Substitutions in a nanobody against an MSMEG_0570 family protein

The starting design was a 119-residue nanobody modelled against an MSMEG_0570 family protein from Actinomycetes, with all three CDR loops touching the target. Every structure and every verdict on binding here came from prediction rather than measurement.

Target sequence: MPEMTFVVRWPDGATQNCYSPSLVMHDHLRAGDDYSVADFCQRCTTALREAAERVRAKYGFACTSAAATIDEITGTAQRFESDARVHIVDMYPPLPATPNSQAAS

Starting nanobody: EVQLVESGGGLVQPGGSLTLSCAASGFTFSIYAMAWYRQAPGKKRELVAGIFIKGPPHYMDSVKGRFTISRDNAKNSVYLQMNSLRAEDTAVYYCATDDPDYYSDDLVWGQGTLVTVSS

Predicted structure:
Amino acid sequence: MPEMTFVVRWPDGATQNCYSPSLVMHDHLRAGDDYSVADFCQRCTTALREAAERVRAKYGFACTSAAATIDEITGTAQRFESDARVHIVDMYPPLPATPNSQAAS
Amino acid sequence: EVQLVESGGGLVQPGGSLTLSCAASGFTFSIYAMAWYRQAPGKKRELVAGIFIKGPPHYMDSVKGRFTISRDNAKNSVYLQMNSLRAEDTAVYYCATDDPDYYSDDLVWGQGTLVTVSS
Repeated sequence: MPEMTFVVRWPDGATQNCYSPSLVMHDHLRAGDDYSVADFCQRCTTALREAAERVRAKYGFACTSAAATIDEITGTAQRFESDARVHIVDMYPPLPATPNSQAAS
Repeated sequence: EVQLVESGGGLVQPGGSLTLSCAASGFTFSIYAMAWYRQAPGKKRELVAGIFIKGPPHYMDSVKGRFTISRDNAKNSVYLQMNSLRAEDTAVYYCATDDPDYYSDDLVWGQGTLVTVSS
């Protein structure tokens, strides 16, 4: 399972490294974008629950680290106003290239 | 091209030990979950153990306390230490990971290594 990290900057300037067991975070967040704290939490919760289910469906067991990431994000978010801004600093790895760009070189 | 090559299988007596190895190439090993599966004759392939880049490894109930999965990212390898082996552990053991190209639902498999537990 390709796993990923994403780095966010909270409204106070602090950065946080976050883990996901799946690239599905790319369906919900974009590196370089800003989101309100409330919107960020909703996107992360939805995405991390989807990521955990993909692991369960594919391998047959639960990834407890996805739930841990949800707890870390929602816990930190409580320190800020719901309309304050969260910035997505980085998402690694990036999504693979499109099917027609499958390079031989 | 993704390649997974298992080794270390063989014939062993009940109560014995074996270490299985899986050498991986063709993808960025350090960001992929790895798993061991096994398939006994006439049975469905079943998950034995899984290891993520973060968090504790997972084991099927019947192997907990006897088997240990580990990984070495510097060697692009995953291991299965099998102790206190029993006849019911006889199977072909497969290393597996996700397809690295996209949001594929498929796993990529090695060719397997046979473990036979018999007196």

Numbering runs sequentially along each chain, without an antibody scheme. The binder's CDR1 lay along the target's N-terminus, with Y32 against target M1 and P2, and I31 hydrogen-bonded backbone to backbone with target E3. Binder L47, F52 and H58 gathered around target F61. In CDR3, D98 and L107 met the helical target residues K58 and Y59, and the aspartate formed a salt bridge with that lysine.

The double substitution K54V and D98Y was a large predicted loss for binding. Binder K54 had rested on target Y19, while D98 had fitted among target M1, K58 and Y59. The variant could not be placed reliably. Crowding by the tyrosine was plausible, but either change could have contributed.

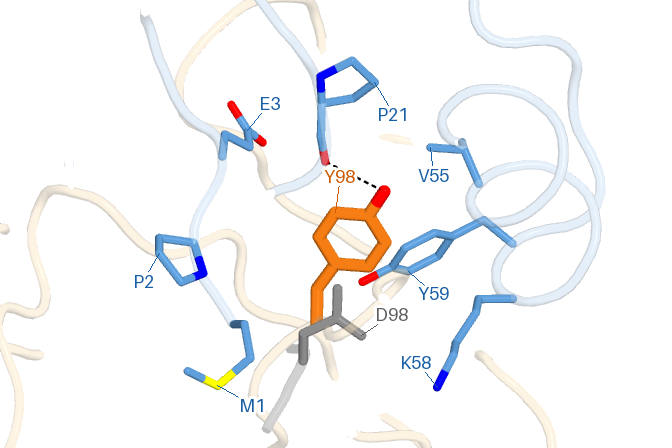
D98Y is shown near target M1, K58 and Y59, with the old side chain gray, the new one orange and target residues blue. Only one of the repeated predictions is pictured each time, with dashes for its possible hydrogen bonds; some don't hold up in repeat predictions, and the text doesn't count them.

The D98W variant was predicted to reduce affinity. Tryptophan replaced a small acid that had hydrogen-bonded to the backbone of target M1, and no dependable binding geometry emerged. The site probably had too little room for a bulky ring.

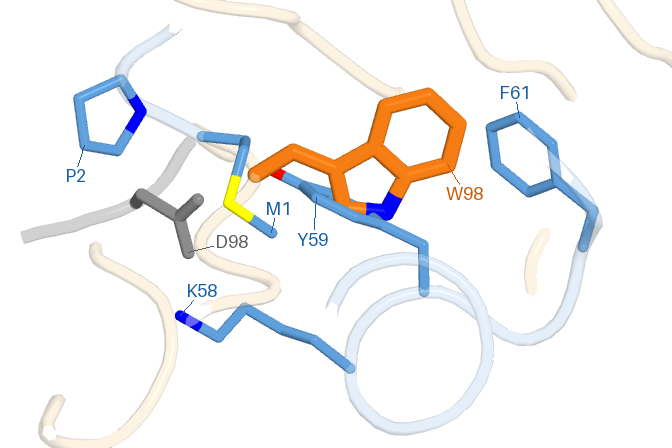
D98W is laid onto the earlier design's pose, near target M1, K58 and Y59.

With F52V and Y103W, the binder outperformed the starting design in the predictions. Binder F52 had touched target E3, V55, F61 and C63, whereas valine kept only F61. Binder Y103 had lacked a steady partner, but tryptophan lay along target A97, T98 and P99 and hydrogen-bonded to the A97 backbone. An indole suits such a loop, offering a broad face and an NH donor, although the credit could not be divided between the substitutions. This variant became the current lead.

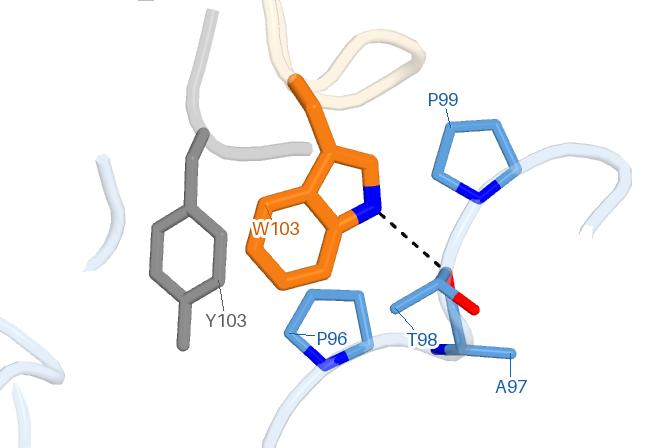
Y103W is shown beside target P96 to P99, with the old binder laid onto the new pose.

V52F with W103R was a computed loss for binding against the current lead. The restored phenylalanine regained target E3 and V55, but arginine gave up the A97 to P99 loop and only grazed target R54 and N100. Binder A33 and Y37 also lost hydrogen bonds to target Y59. Broader packing at binder position 52 apparently could not compensate.

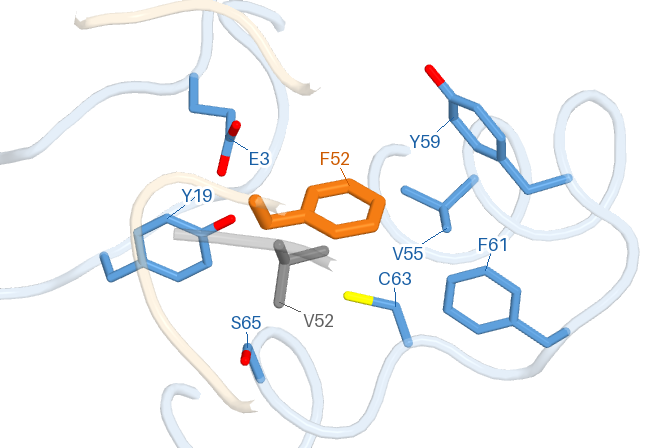
V52F is shown among target E3, V55, Y59 and F61.

The variant carrying A35V and H58L had lower predicted affinity. Valine pressed more closely on target Y59, and leucine reached target A62 as well as F61. However, binder A33 lost its backbone hydrogen bond to target Y59, and binder L47 left target G60. The added hydrophobic contact may have come at its neighbours' expense.

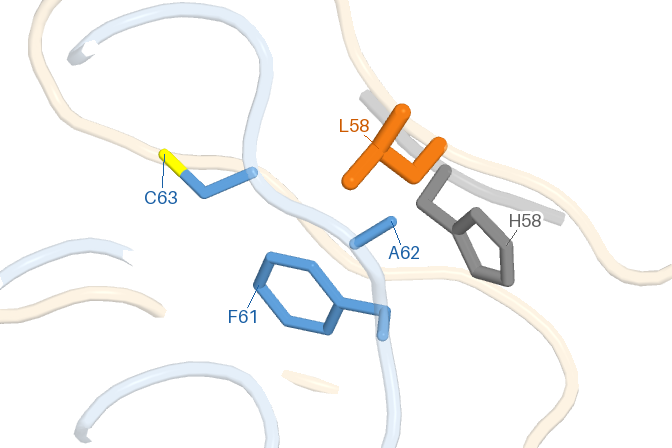
H58L is shown beside target F61, A62 and C63.

With K54P and W103R, the modelled binder underperformed the current lead. Proline still touched target Y19 but lost the backbone hydrogen bond to target S65, consistent with its lack of an amide hydrogen. Arginine left the tryptophan's loop for a salt bridge with target D27 and a backbone hydrogen bond to target R54, which apparently did not offset the losses.

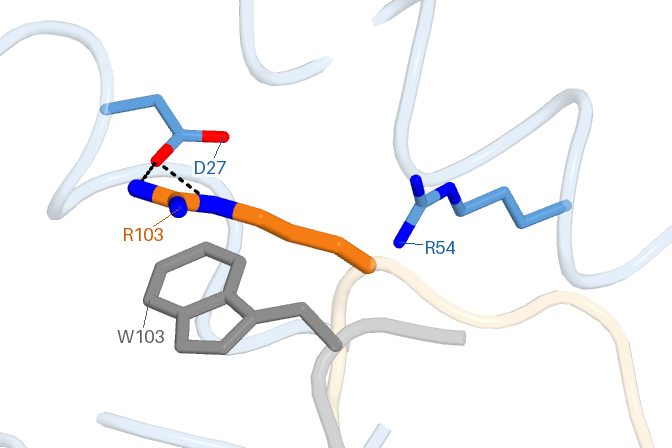
W103R is shown near target D27 and R54, with the old binder laid onto the new pose.

T97I with W103V was a large loss for predicted binding. Binder T97 had only brushed target Y59, while W103 had covered target A97 to P99. Valine was probably too short to do likewise, but without a credible complex the cause remained uncertain.

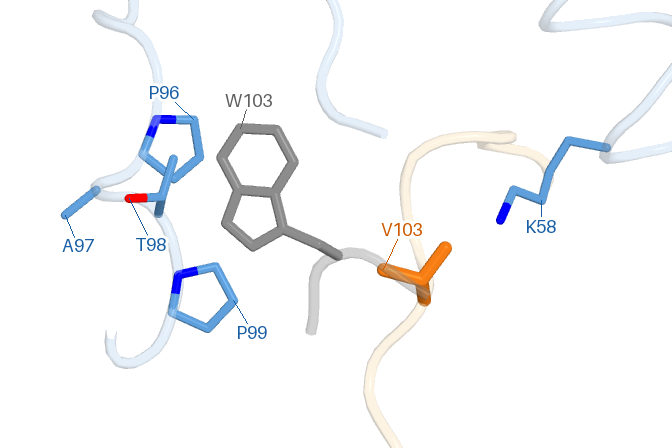
W103V is laid onto the earlier design's pose, near target K58 and P96 to P99.

The Y32H and W103R variant sharply reduced computed affinity. It altered the aromatic residues that had met target M1 and P2 and target A97 to P99, and no trustworthy placement resulted. Disturbing both patches together may have left too little to orient the binder.

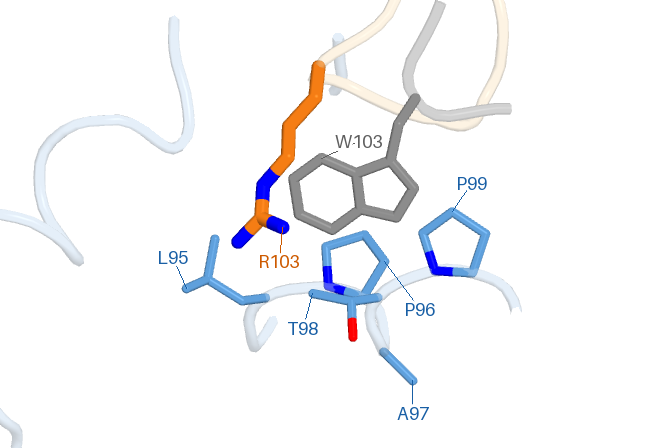
W103R is laid onto the earlier design's pose, beside target L95 to P99.

With G50P, the binder was predicted to fall behind the current lead. Proline made fuller contact with target F61 than glycine had, but binder A33 lost its hold on target Y59, and binder D105 lost its backbone hydrogen bond to target K58. The rigid ring may have shifted how the nanobody sat.

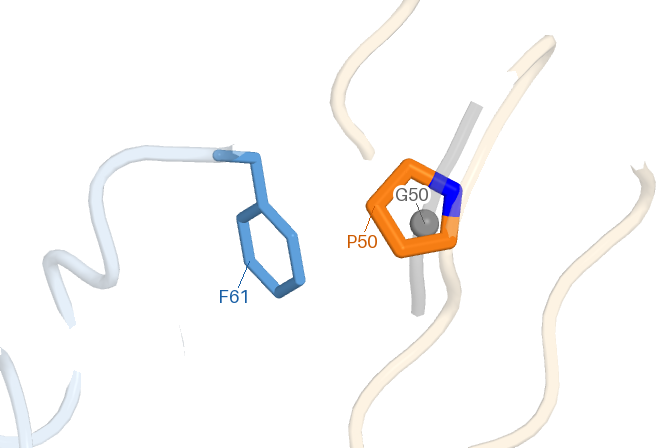
G50P is shown beside target F61.

D98E was a predicted loss for binding. Glutamate kept the hydrogen bonds to target M1 and Y59 but, despite carrying the same charge, made no salt bridge with target K58. Its extra methylene probably fitted this confined site less well.

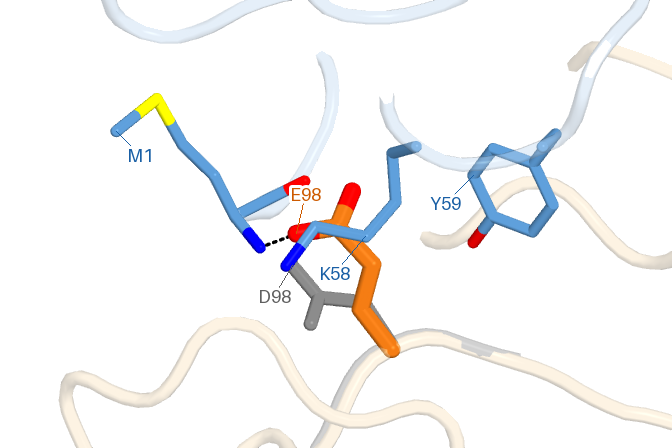
D98E is shown among target M1, K58 and Y59.

Combining V52T and S104N lowered the expected affinity. Threonine kept target F61 and added E3, but asparagine lost the backbone hydrogen bond that serine had made to target K58. Next door, binder W103 lost its grip on target A97, suggesting that CDR3 had been unsettled.

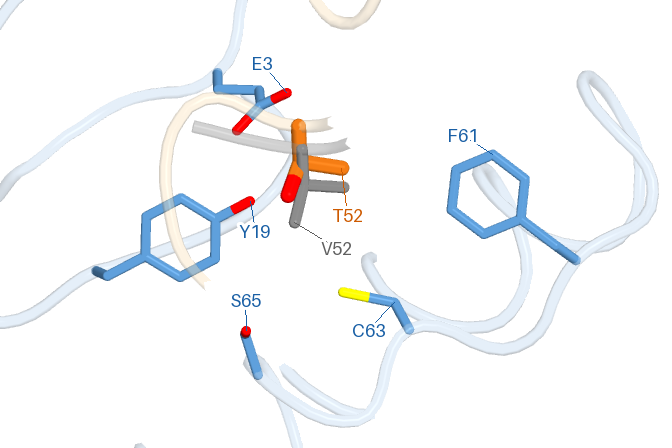
V52T is shown near target E3, F61 and C63.

With G55S and T97V, the binder fell far below the current lead in the predictions. Binder G55 and T97 had merely skimmed target S65 and Y59, respectively, yet the variant had no reliable docking arrangement. Those faint contacts did not explain so large a drop.

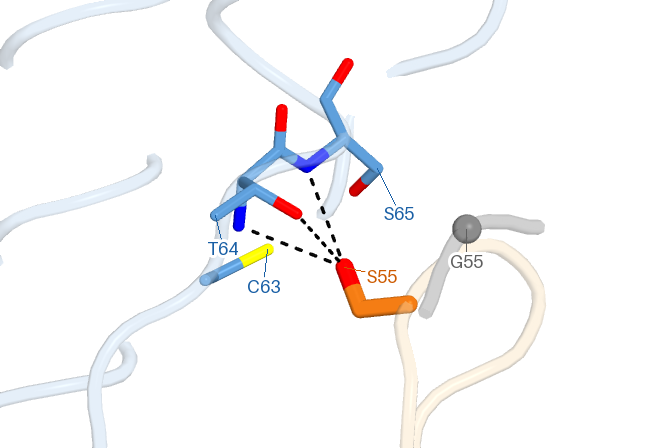
G55S is shown beside target C63, T64 and S65.

D105L with L107Y was a large computed loss for binding. The backbone of binder D105 had hydrogen-bonded to target K58, and L107 had nestled against target K58 and Y59. The new contacts could not be established, though tyrosine may have been too large for the leucine's place.

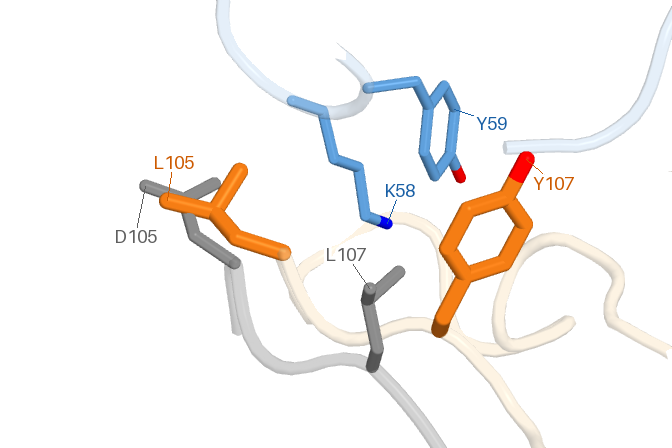
L107Y and D105L are shown near target K58 and Y59.

The variant with Y32L and W103L was predicted to have much lower affinity. Leucines replaced the rings lying against target M1 and P2 and target A97 to P99, leaving no convincing complex. Flat aromatic faces often stack well on proline, so hydrophobicity alone may have been insufficient at one or both sites.

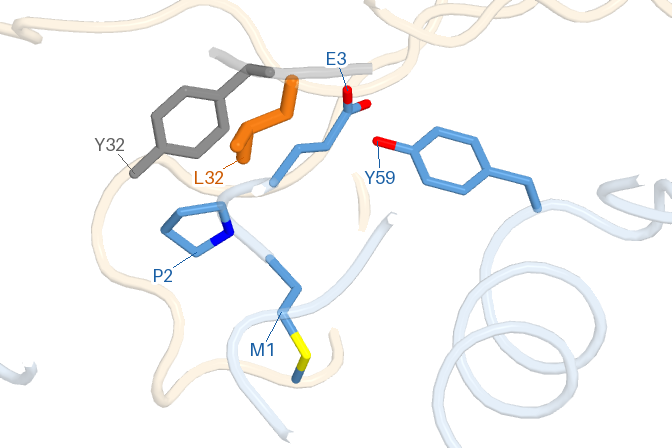
Y32L is shown near target M1, P2, E3 and Y59.

With I53V and D105Y, the modelled binder performed like the current lead. Valine preserved the packing and hydrogen bond to target E3, and tyrosine preserved the hydrogen bond to target K58. These bonds used the binder's backbone, which may explain the tolerance. Neither substitution was carried forward.

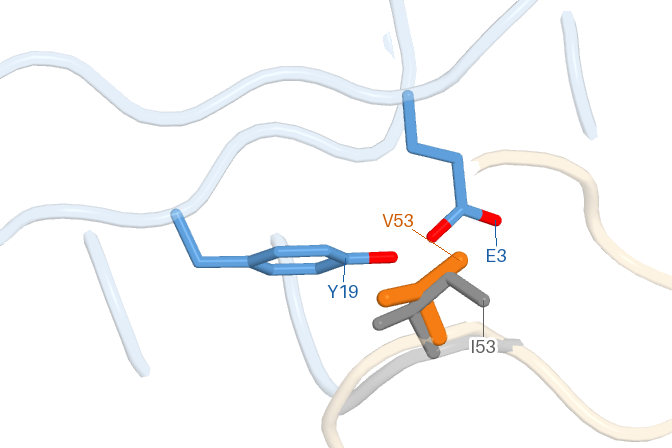
I53V is shown beside target E3 and Y19.

G55T with D105T was a large predicted loss for binding. The original residues had lain near target S65 and K58, but the variant's position could not be settled. As with G55S, losing glycine may have strained the CDR2 turn, although neither change at that position was tested alone.

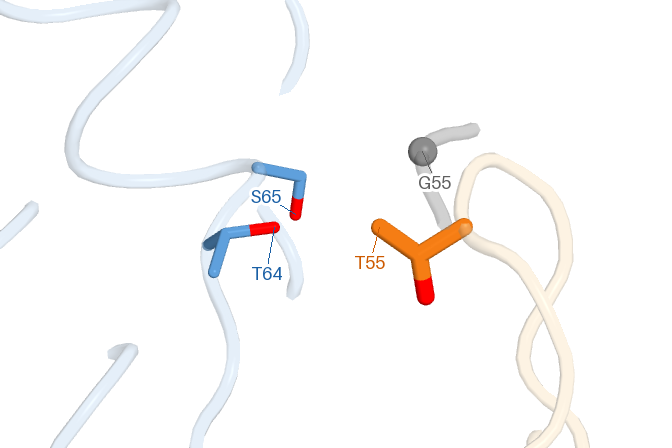
G55T is shown beside target T64 and S65.

The D98S variant enhanced predicted affinity. Serine kept the hydrogen bonds to target M1 and Y59 and added a side-chain hydrogen bond to Y59. The salt bridge with target K58 disappeared, as did contact between binder I31 and target P93. Set beside the glutamate and tryptophan results, this suggested that a small polar side chain mattered more than charge. D98S joined the current lead.

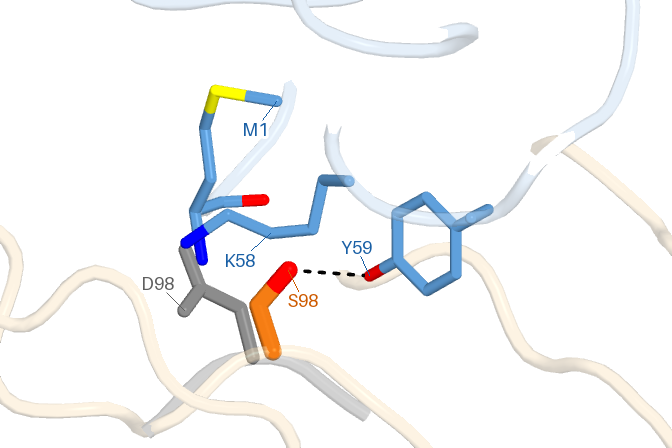
D98S is shown among target M1, K58 and Y59.

With T28R and D105G, the binder was computed to outperform the current lead. Binder T28 had made no lasting contact, and arginine only brushed target Y92 and P93. Binder D105 had by then slipped to a faint contact with target K58, and G105 recovered the backbone hydrogen bond. Glycine's flexibility may have helped, but its effect was not isolated. Both substitutions were kept.

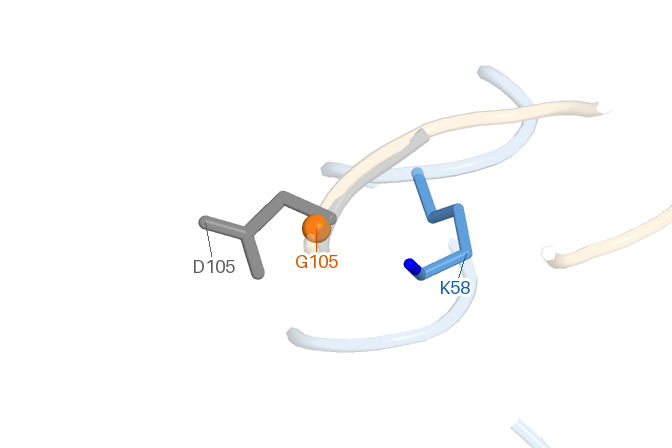
D105G is shown beside target K58.

The best design overall carried T28R, F52V, D98S, Y103W and D105G, and its predicted binding was far better than the start's, with a confidently modelled interface.

Final nanobody: EVQLVESGGGLVQPGGSLTLSCAASGFRFSIYAMAWYRQAPGKKRELVAGIVIKGPPHYMDSVKGRFTISRDNAKNSVYLQMNSLRAEDTAVYYCATSDPDYWSGDLVWGQGTLVTVSS

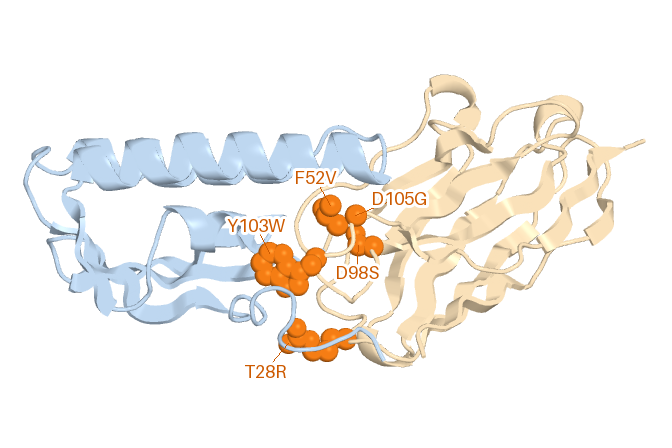
The whole final complex is shown with the target pale blue, the binder pale orange and side chains that differ from the start as orange spheres.

For this target, the predictions favored aromatic side chains against the proline-bearing loops. Binder Y32 covered target M1 and P2, binder W103 covered target A97 to P99, and the unchanged binder Y102 ended up against target P2, L23, L95 and P96. Binder L47, V52 and H58 surrounded target F61, while binder L107 rested on target K58 and Y59. Backbone hydrogen bonds tied binder I31 and I53 to target E3, binder A33 to target Y59, and binder G105 to target K58.

The clearest predicted preference was for a small polar residue at binder position 98, where larger side chains fared worse and a salt bridge was dispensable. The predictions also favored keeping binder Y32, G55 and W103, though that evidence came from paired substitutions. They disfavored proline at binder position 50 and, more generally, extra packing gained at the cost of backbone hydrogen bonds around target K58 and Y59.